Antibody variants against the FAD-binding domain of a dihydroorotate dehydrogenase subunit

The starting design was an antibody Fv with both chains resting on a patch of strands and loops. Its target was the FAD-binding FR-type domain of the probable dihydroorotate dehydrogenase B (NAD(+)) electron transfer subunit from Methanothermobacter thermautotrophicus.

Starting design: VH: QVQLVQSGAEVKKPGASVKVSCKAFGYTFTDFVIHWVRQAPGQGLEWVGWIRPETGNTNYAQKFQGRVTMTRDTSISTAYMELSRLRSDDTAVYYCARLSDDYHGFGIWGQGTMVTVSS VL: DIQMTQSPSSVSASVGDRVTIACRASESYEPALNWYQQRPGKAPQLLIYAAGYLESGVPSRFSGSGSGTDFTLTINSLQPEDFATYYCQQRYRGPWTFGGGTKLEIK

Target: NVPEVLEIKRIVEESESVKTFIFSWDFRREVRPGQFVMVWDFRDEKPMSVSLIDPVRSEIGISIRRVGEFTDRVHGLSEGDLLGIRGPYGRGFEL

All structures and binding effects here were computed, and none was measured. Numbering is sequential along each chain and follows no antibody scheme.

CDR-H2 faced a charged patch, where heavy R52 formed salt bridges with target E7 and E79, and heavy E54 with target K9. In CDR-H3, heavy Y103 and H104 lay against target V5. CDR-L1 met target W40 and F42, while CDR-L3 reached target L77, D81 and L82. Each round was compared with the incumbent, the best design up to that point.

Round 1. Heavy R52D + heavy Y103I produced a large predicted loss. Besides its salt bridges, the arginine had hydrogen-bonded to the backbone of target I8, and the tyrosine had rested on target V5 and E7. Aspartate beside two glutamates would probably be repelled, but the variant could not be placed reliably and neither mutation was isolated.

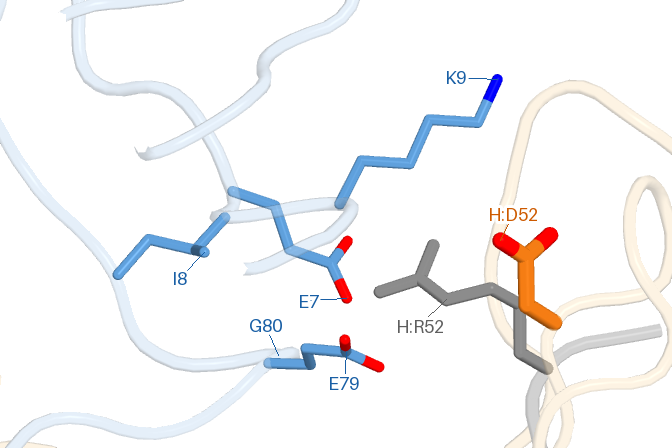
Heavy R52D near target E7, I8, K9 and E79, with the old side chain gray, the new one orange and target residues blue. The close-ups each come from a single predicted structure, whose polar contacts are dashed; only those that persist from model to model count as bonds in the text.

Round 2. With heavy N57K + light E30W, the modelled interface deteriorated sharply. The asparagine had hydrogen-bonded to target E79, and the glutamate's backbone to that of target F42. No dependable binding mode emerged to show which mutation was responsible.

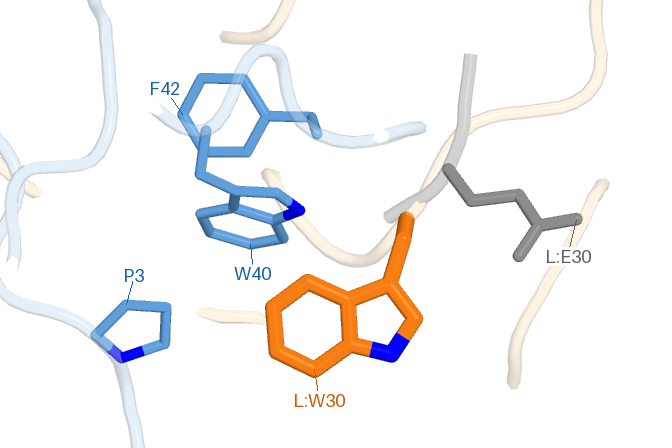
Light E30W beside target P3, W40 and F42.

Round 3. Light G94P was expected to reduce affinity greatly. The glycine backbone had hydrogen-bonded to target D81, and the variant's placement was uncertain. Proline lacks an amide hydrogen and restricts the backbone, either of which could have disrupted that bond.

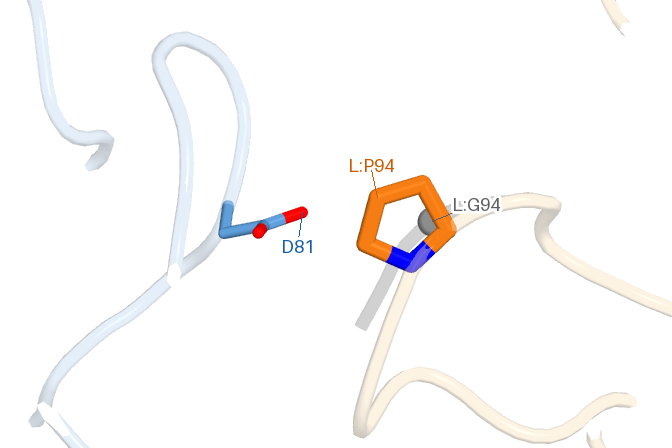
Light G94P near target D81, with the variant laid onto the earlier design's pose.

Round 4. Heavy V33L gave a predicted gain and became the incumbent. Valine had only grazed target E7, whereas leucine packed against it, suggesting that the longer CDR-H1 side chain filled a gap. Heavy H104 meanwhile lost its contact with target V5.

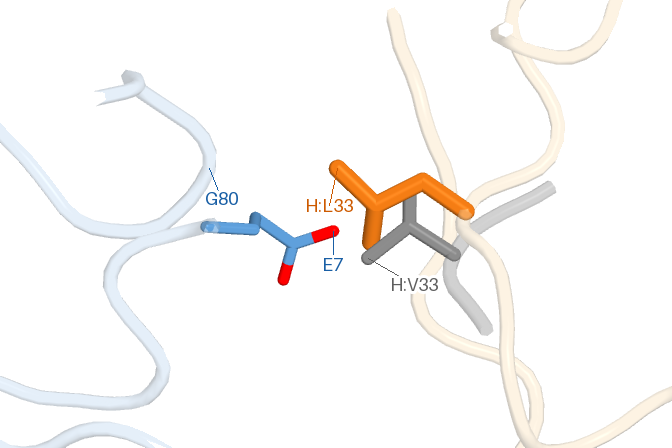
Heavy V33L beside target E7 and G80.

Round 5. The predicted effect of heavy D102I was negative. Aspartate had skimmed target V5, and isoleucine added only glancing contacts with target L6, E7 and L82. Heavy Y103 lost its packing against target E7, as did light Y53 against target V2, so the mutation may have shifted the wider fit.

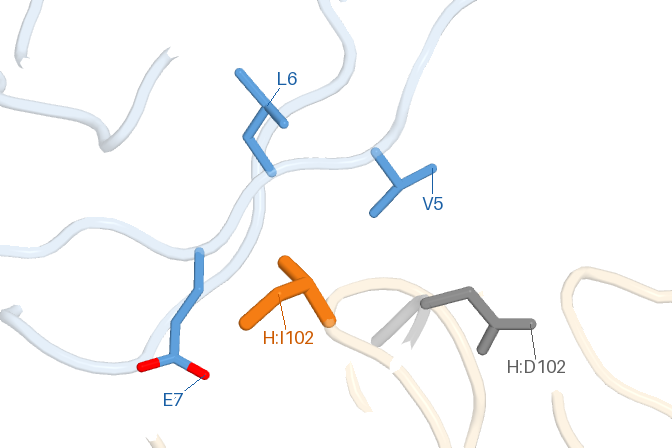
Heavy D102I near target V5, L6 and E7, with the old binder laid onto the new pose.

Round 6. Heavy W50Y brought a large predicted loss. Tryptophan had covered target E79 and G80, and the variant found no convincing orientation. Tyrosine's smaller ring probably could not replace the broad indole over this stretch.

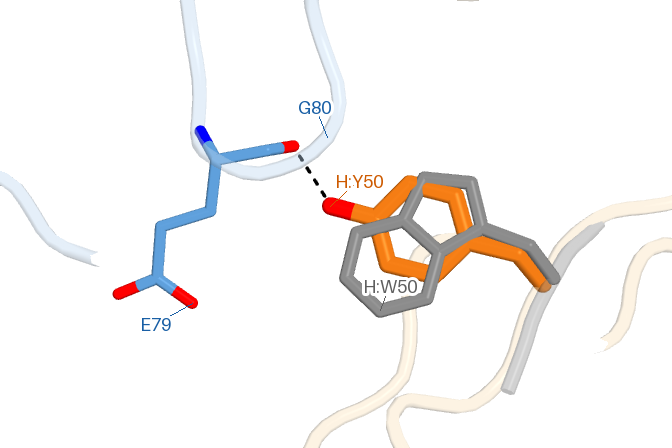
Heavy W50Y beside target E79 and G80.

Round 7. Light P31L + light G94S improved the modelled interface, and both were carried forward. Leucine kept proline's contact with target W40 and exchanged target F42 for P3. Serine preserved the backbone bond to target D81 and added another hydrogen bond, as suits a hydroxyl near a carboxylate. Heavy H104 also gained packing against target V2 and V5. Either mutation could have supplied the benefit.

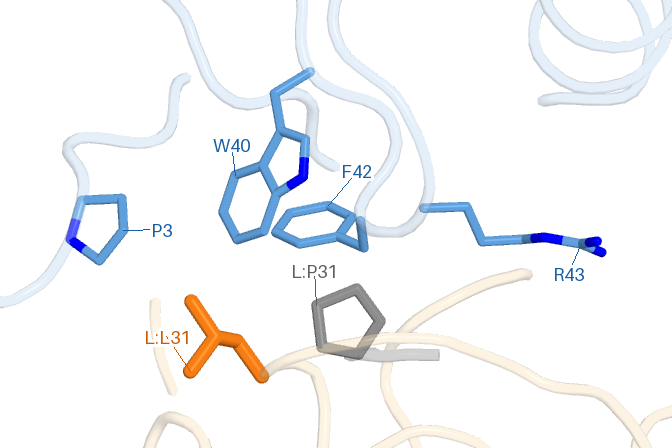
Light P31L among target P3, W40, F42 and R43.

Round 8. Light Y29R was expected to reduce affinity. Both side chains made only faint contact with target F42, but arginine also approached target R43. Bringing two positive charges together may explain the result.

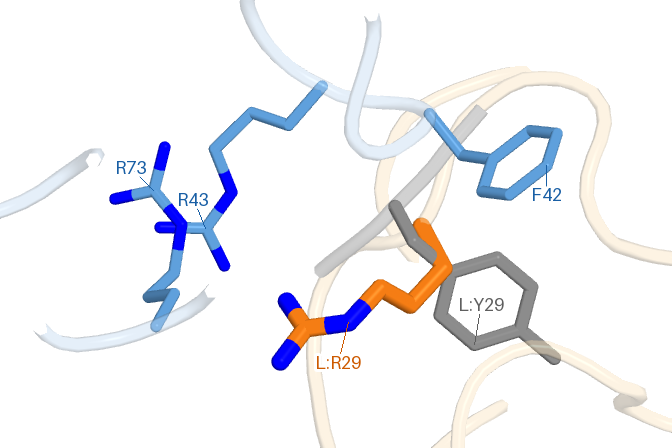
Light Y29R near target F42, R43 and R73.

Round 9. Light Y29I + light E30G had a positive predicted effect, and the pair joined the incumbent. Both new residues merely brushed target F42 and R43, and the backbone bond from light position 30 to target F42 disappeared. Heavy H104 and light R91 also lost packing, but light Y92 gained a hydrogen bond to target R73. The smaller residues may have let the loops resettle, though their separate contributions were unresolved.

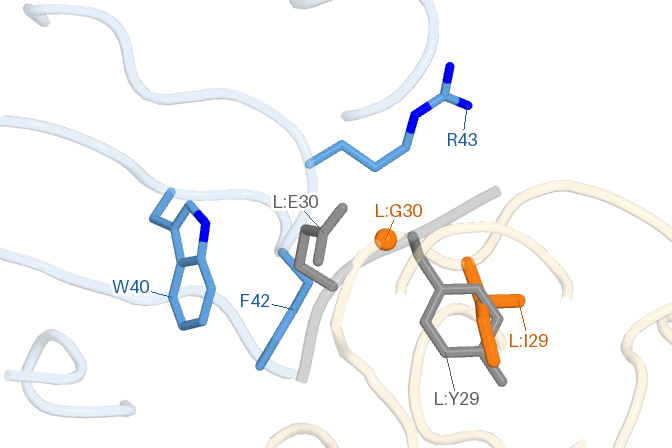
Light Y29I + light E30G near target W40, F42 and R43.

Round 10. The modelled interface deteriorated greatly with heavy L33K + heavy R52Q. Lysine took over the salt bridges to target E7 and E79, while glutamine scarcely reached the latter. The bond to the target I8 backbone was lost, along with the heavy E54 salt bridge to target K9 and heavy W50 packing against target G80. Relocating the positive charge apparently could not reproduce the arginine's network.

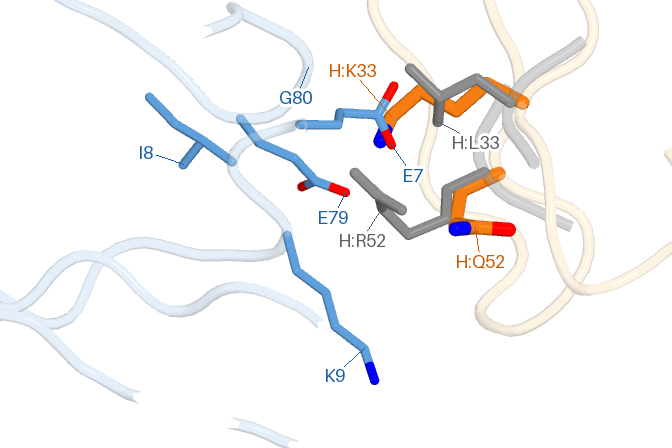
Heavy L33K + heavy R52Q near target E7, I8, K9, E79 and G80.

Round 11. Heavy R52Q + light Y53K led to a large predicted loss. Glutamine replaced the arginine's network with a hydrogen bond to target E79, and heavy N57 lost its own bond there. Lysine gave up most of the tyrosine's contact with target V2. The missing salt bridges were a plausible cause, although both mutations removed contacts.

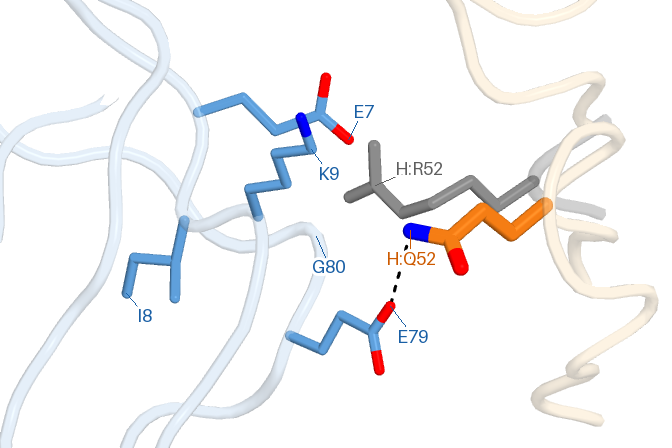
Heavy R52Q beside target E7, I8, K9 and E79.

Round 12. For heavy Y103E, the predicted effect was negative. Tyrosine had spanned target V5, E7 and L82, whereas glutamate kept only the V5 packing and hydrogen-bonded to the target E7 backbone. That bond probably did not repay the lost ring surface and the extra charge near an acidic residue.

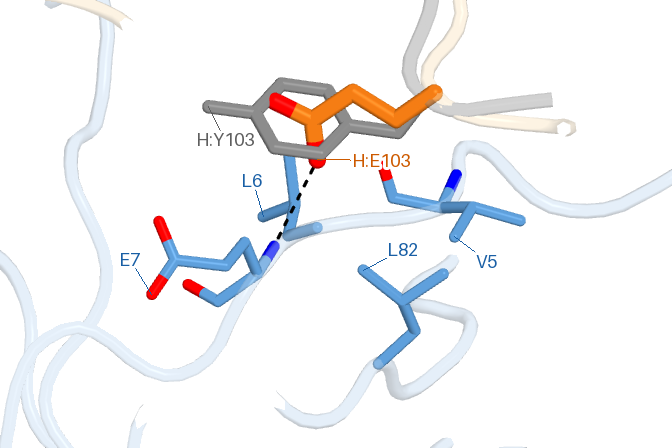
Heavy Y103E among target V5, L6, E7 and L82.

Round 13. Heavy W50Y + light S94A was expected to reduce affinity severely, and yielded no trustworthy arrangement. The pair removed the indole over target E79 and G80 and the hydroxyl beside target D81. Given round 6, heavy W50Y could have sufficed, leaving alanine's effect unknown.

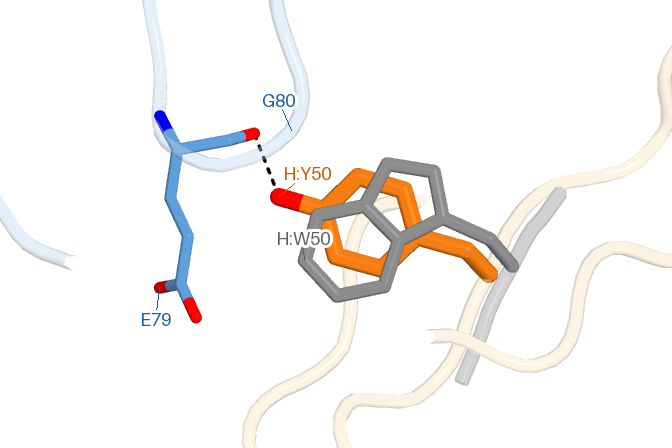
Heavy W50Y near target E79 and G80.

Round 14. Light I29V + light Y53F left predicted binding essentially unchanged, so the incumbent stayed. Valine remained peripheral near target F42, and phenylalanine kept the packing against target V2. The tyrosine's hydroxyl therefore appeared dispensable.

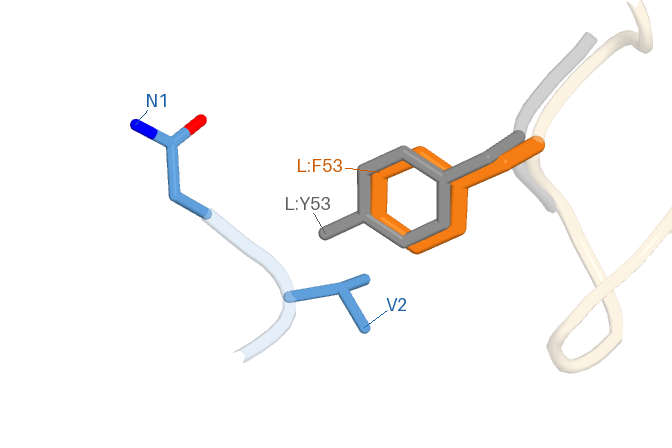
Light Y53F beside target N1 and V2.

Round 15. Heavy D102V caused a large predicted loss. Both residues hardly met target V5, and light R91 gained packing against target F42, so the contacts did not explain the result. Together with round 5, it suggested that this loop position tolerates branched hydrophobic residues poorly.

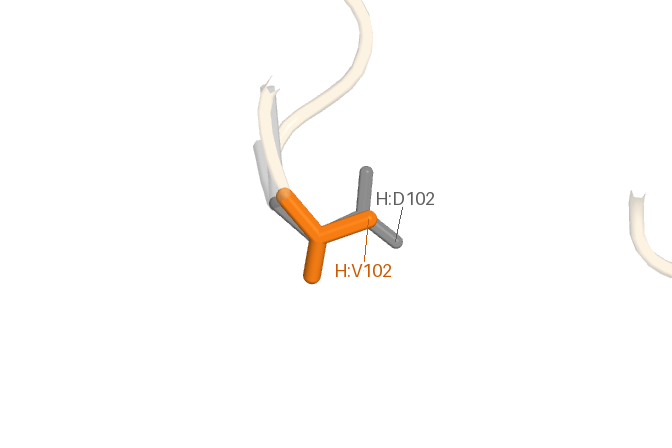
Heavy D102V, with no target residue close enough to be drawn.

Round 16. Light G30Y had a strongly negative predicted effect. Unlike glycine, tyrosine packed against target R43 and R73, but light Y92 lost its contacts with both, and light R93 left target L77. New packing by light L31 and W96 did not compensate. The added ring seemed to compete with light Y92 for the same site.

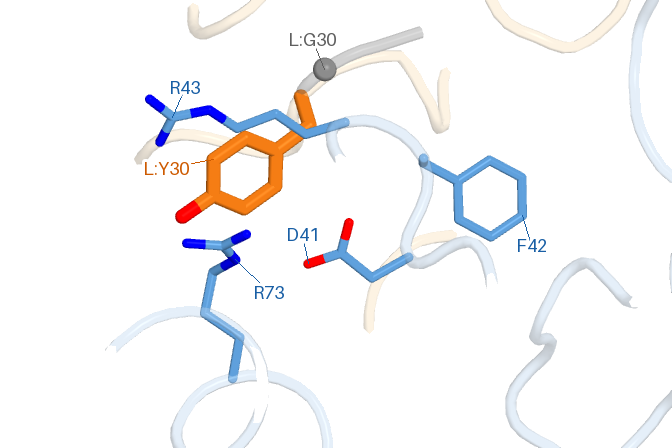
Light G30Y among target D41, F42, R43 and R73.

The best design was the incumbent from round 9, carrying heavy V33L + light Y29I + light E30G + light P31L + light G94S. It showed a large predicted gain over the start, and its interface was modelled with confidence.

Final design: VH: QVQLVQSGAEVKKPGASVKVSCKAFGYTFTDFLIHWVRQAPGQGLEWVGWIRPETGNTNYAQKFQGRVTMTRDTSISTAYMELSRLRSDDTAVYYCARLSDDYHGFGIWGQGTMVTVSS VL: DIQMTQSPSSVSASVGDRVTIACRASESIGLALNWYQQRPGKAPQLLIYAAGYLESGVPSRFSGSGSGTDFTLTINSLQPEDFATYYCQQRYRSPWTFGGGTKLEIK

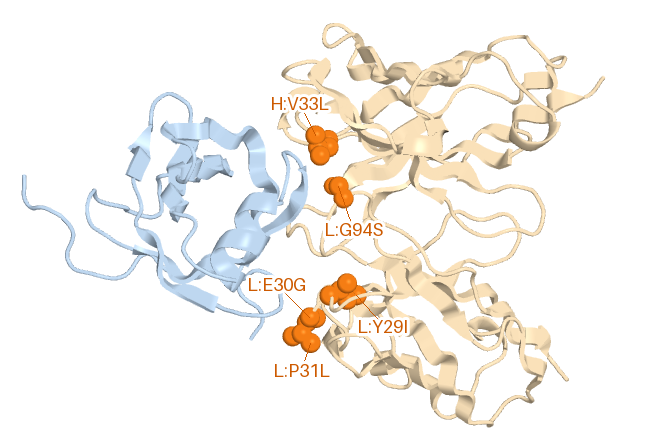
The final complex, with the target pale blue, the binder pale orange and side chains that differ from the start as orange spheres.

On the heavy chain, the predictions favored a charged network supported by packing. Heavy R52 bridged target E7 and E79, heavy E54 paired with target K9, and heavy N57 hydrogen-bonded to target E79. Around them, the preferred side chains were tryptophan at heavy 50 over target E79 and G80, leucine at heavy 33 against target E7, and tyrosine at heavy 103 across target V5, E7 and L82.

On the light chain, the favored combination placed leucine at 31 against target W40, serine at 94 beside target D81, and glycine at 30, with light Y92 reaching target R43 and R73. Either tyrosine or phenylalanine at light 53 covered target V2. The predictions argued against tyrosine at heavy 50, isoleucine or valine at heavy 102, glutamate at heavy 103, arginine at light 29, a bulky ring at light 30 and proline at light 94. Every variant lacking heavy R52 also showed a large predicted loss, although each carried a second mutation.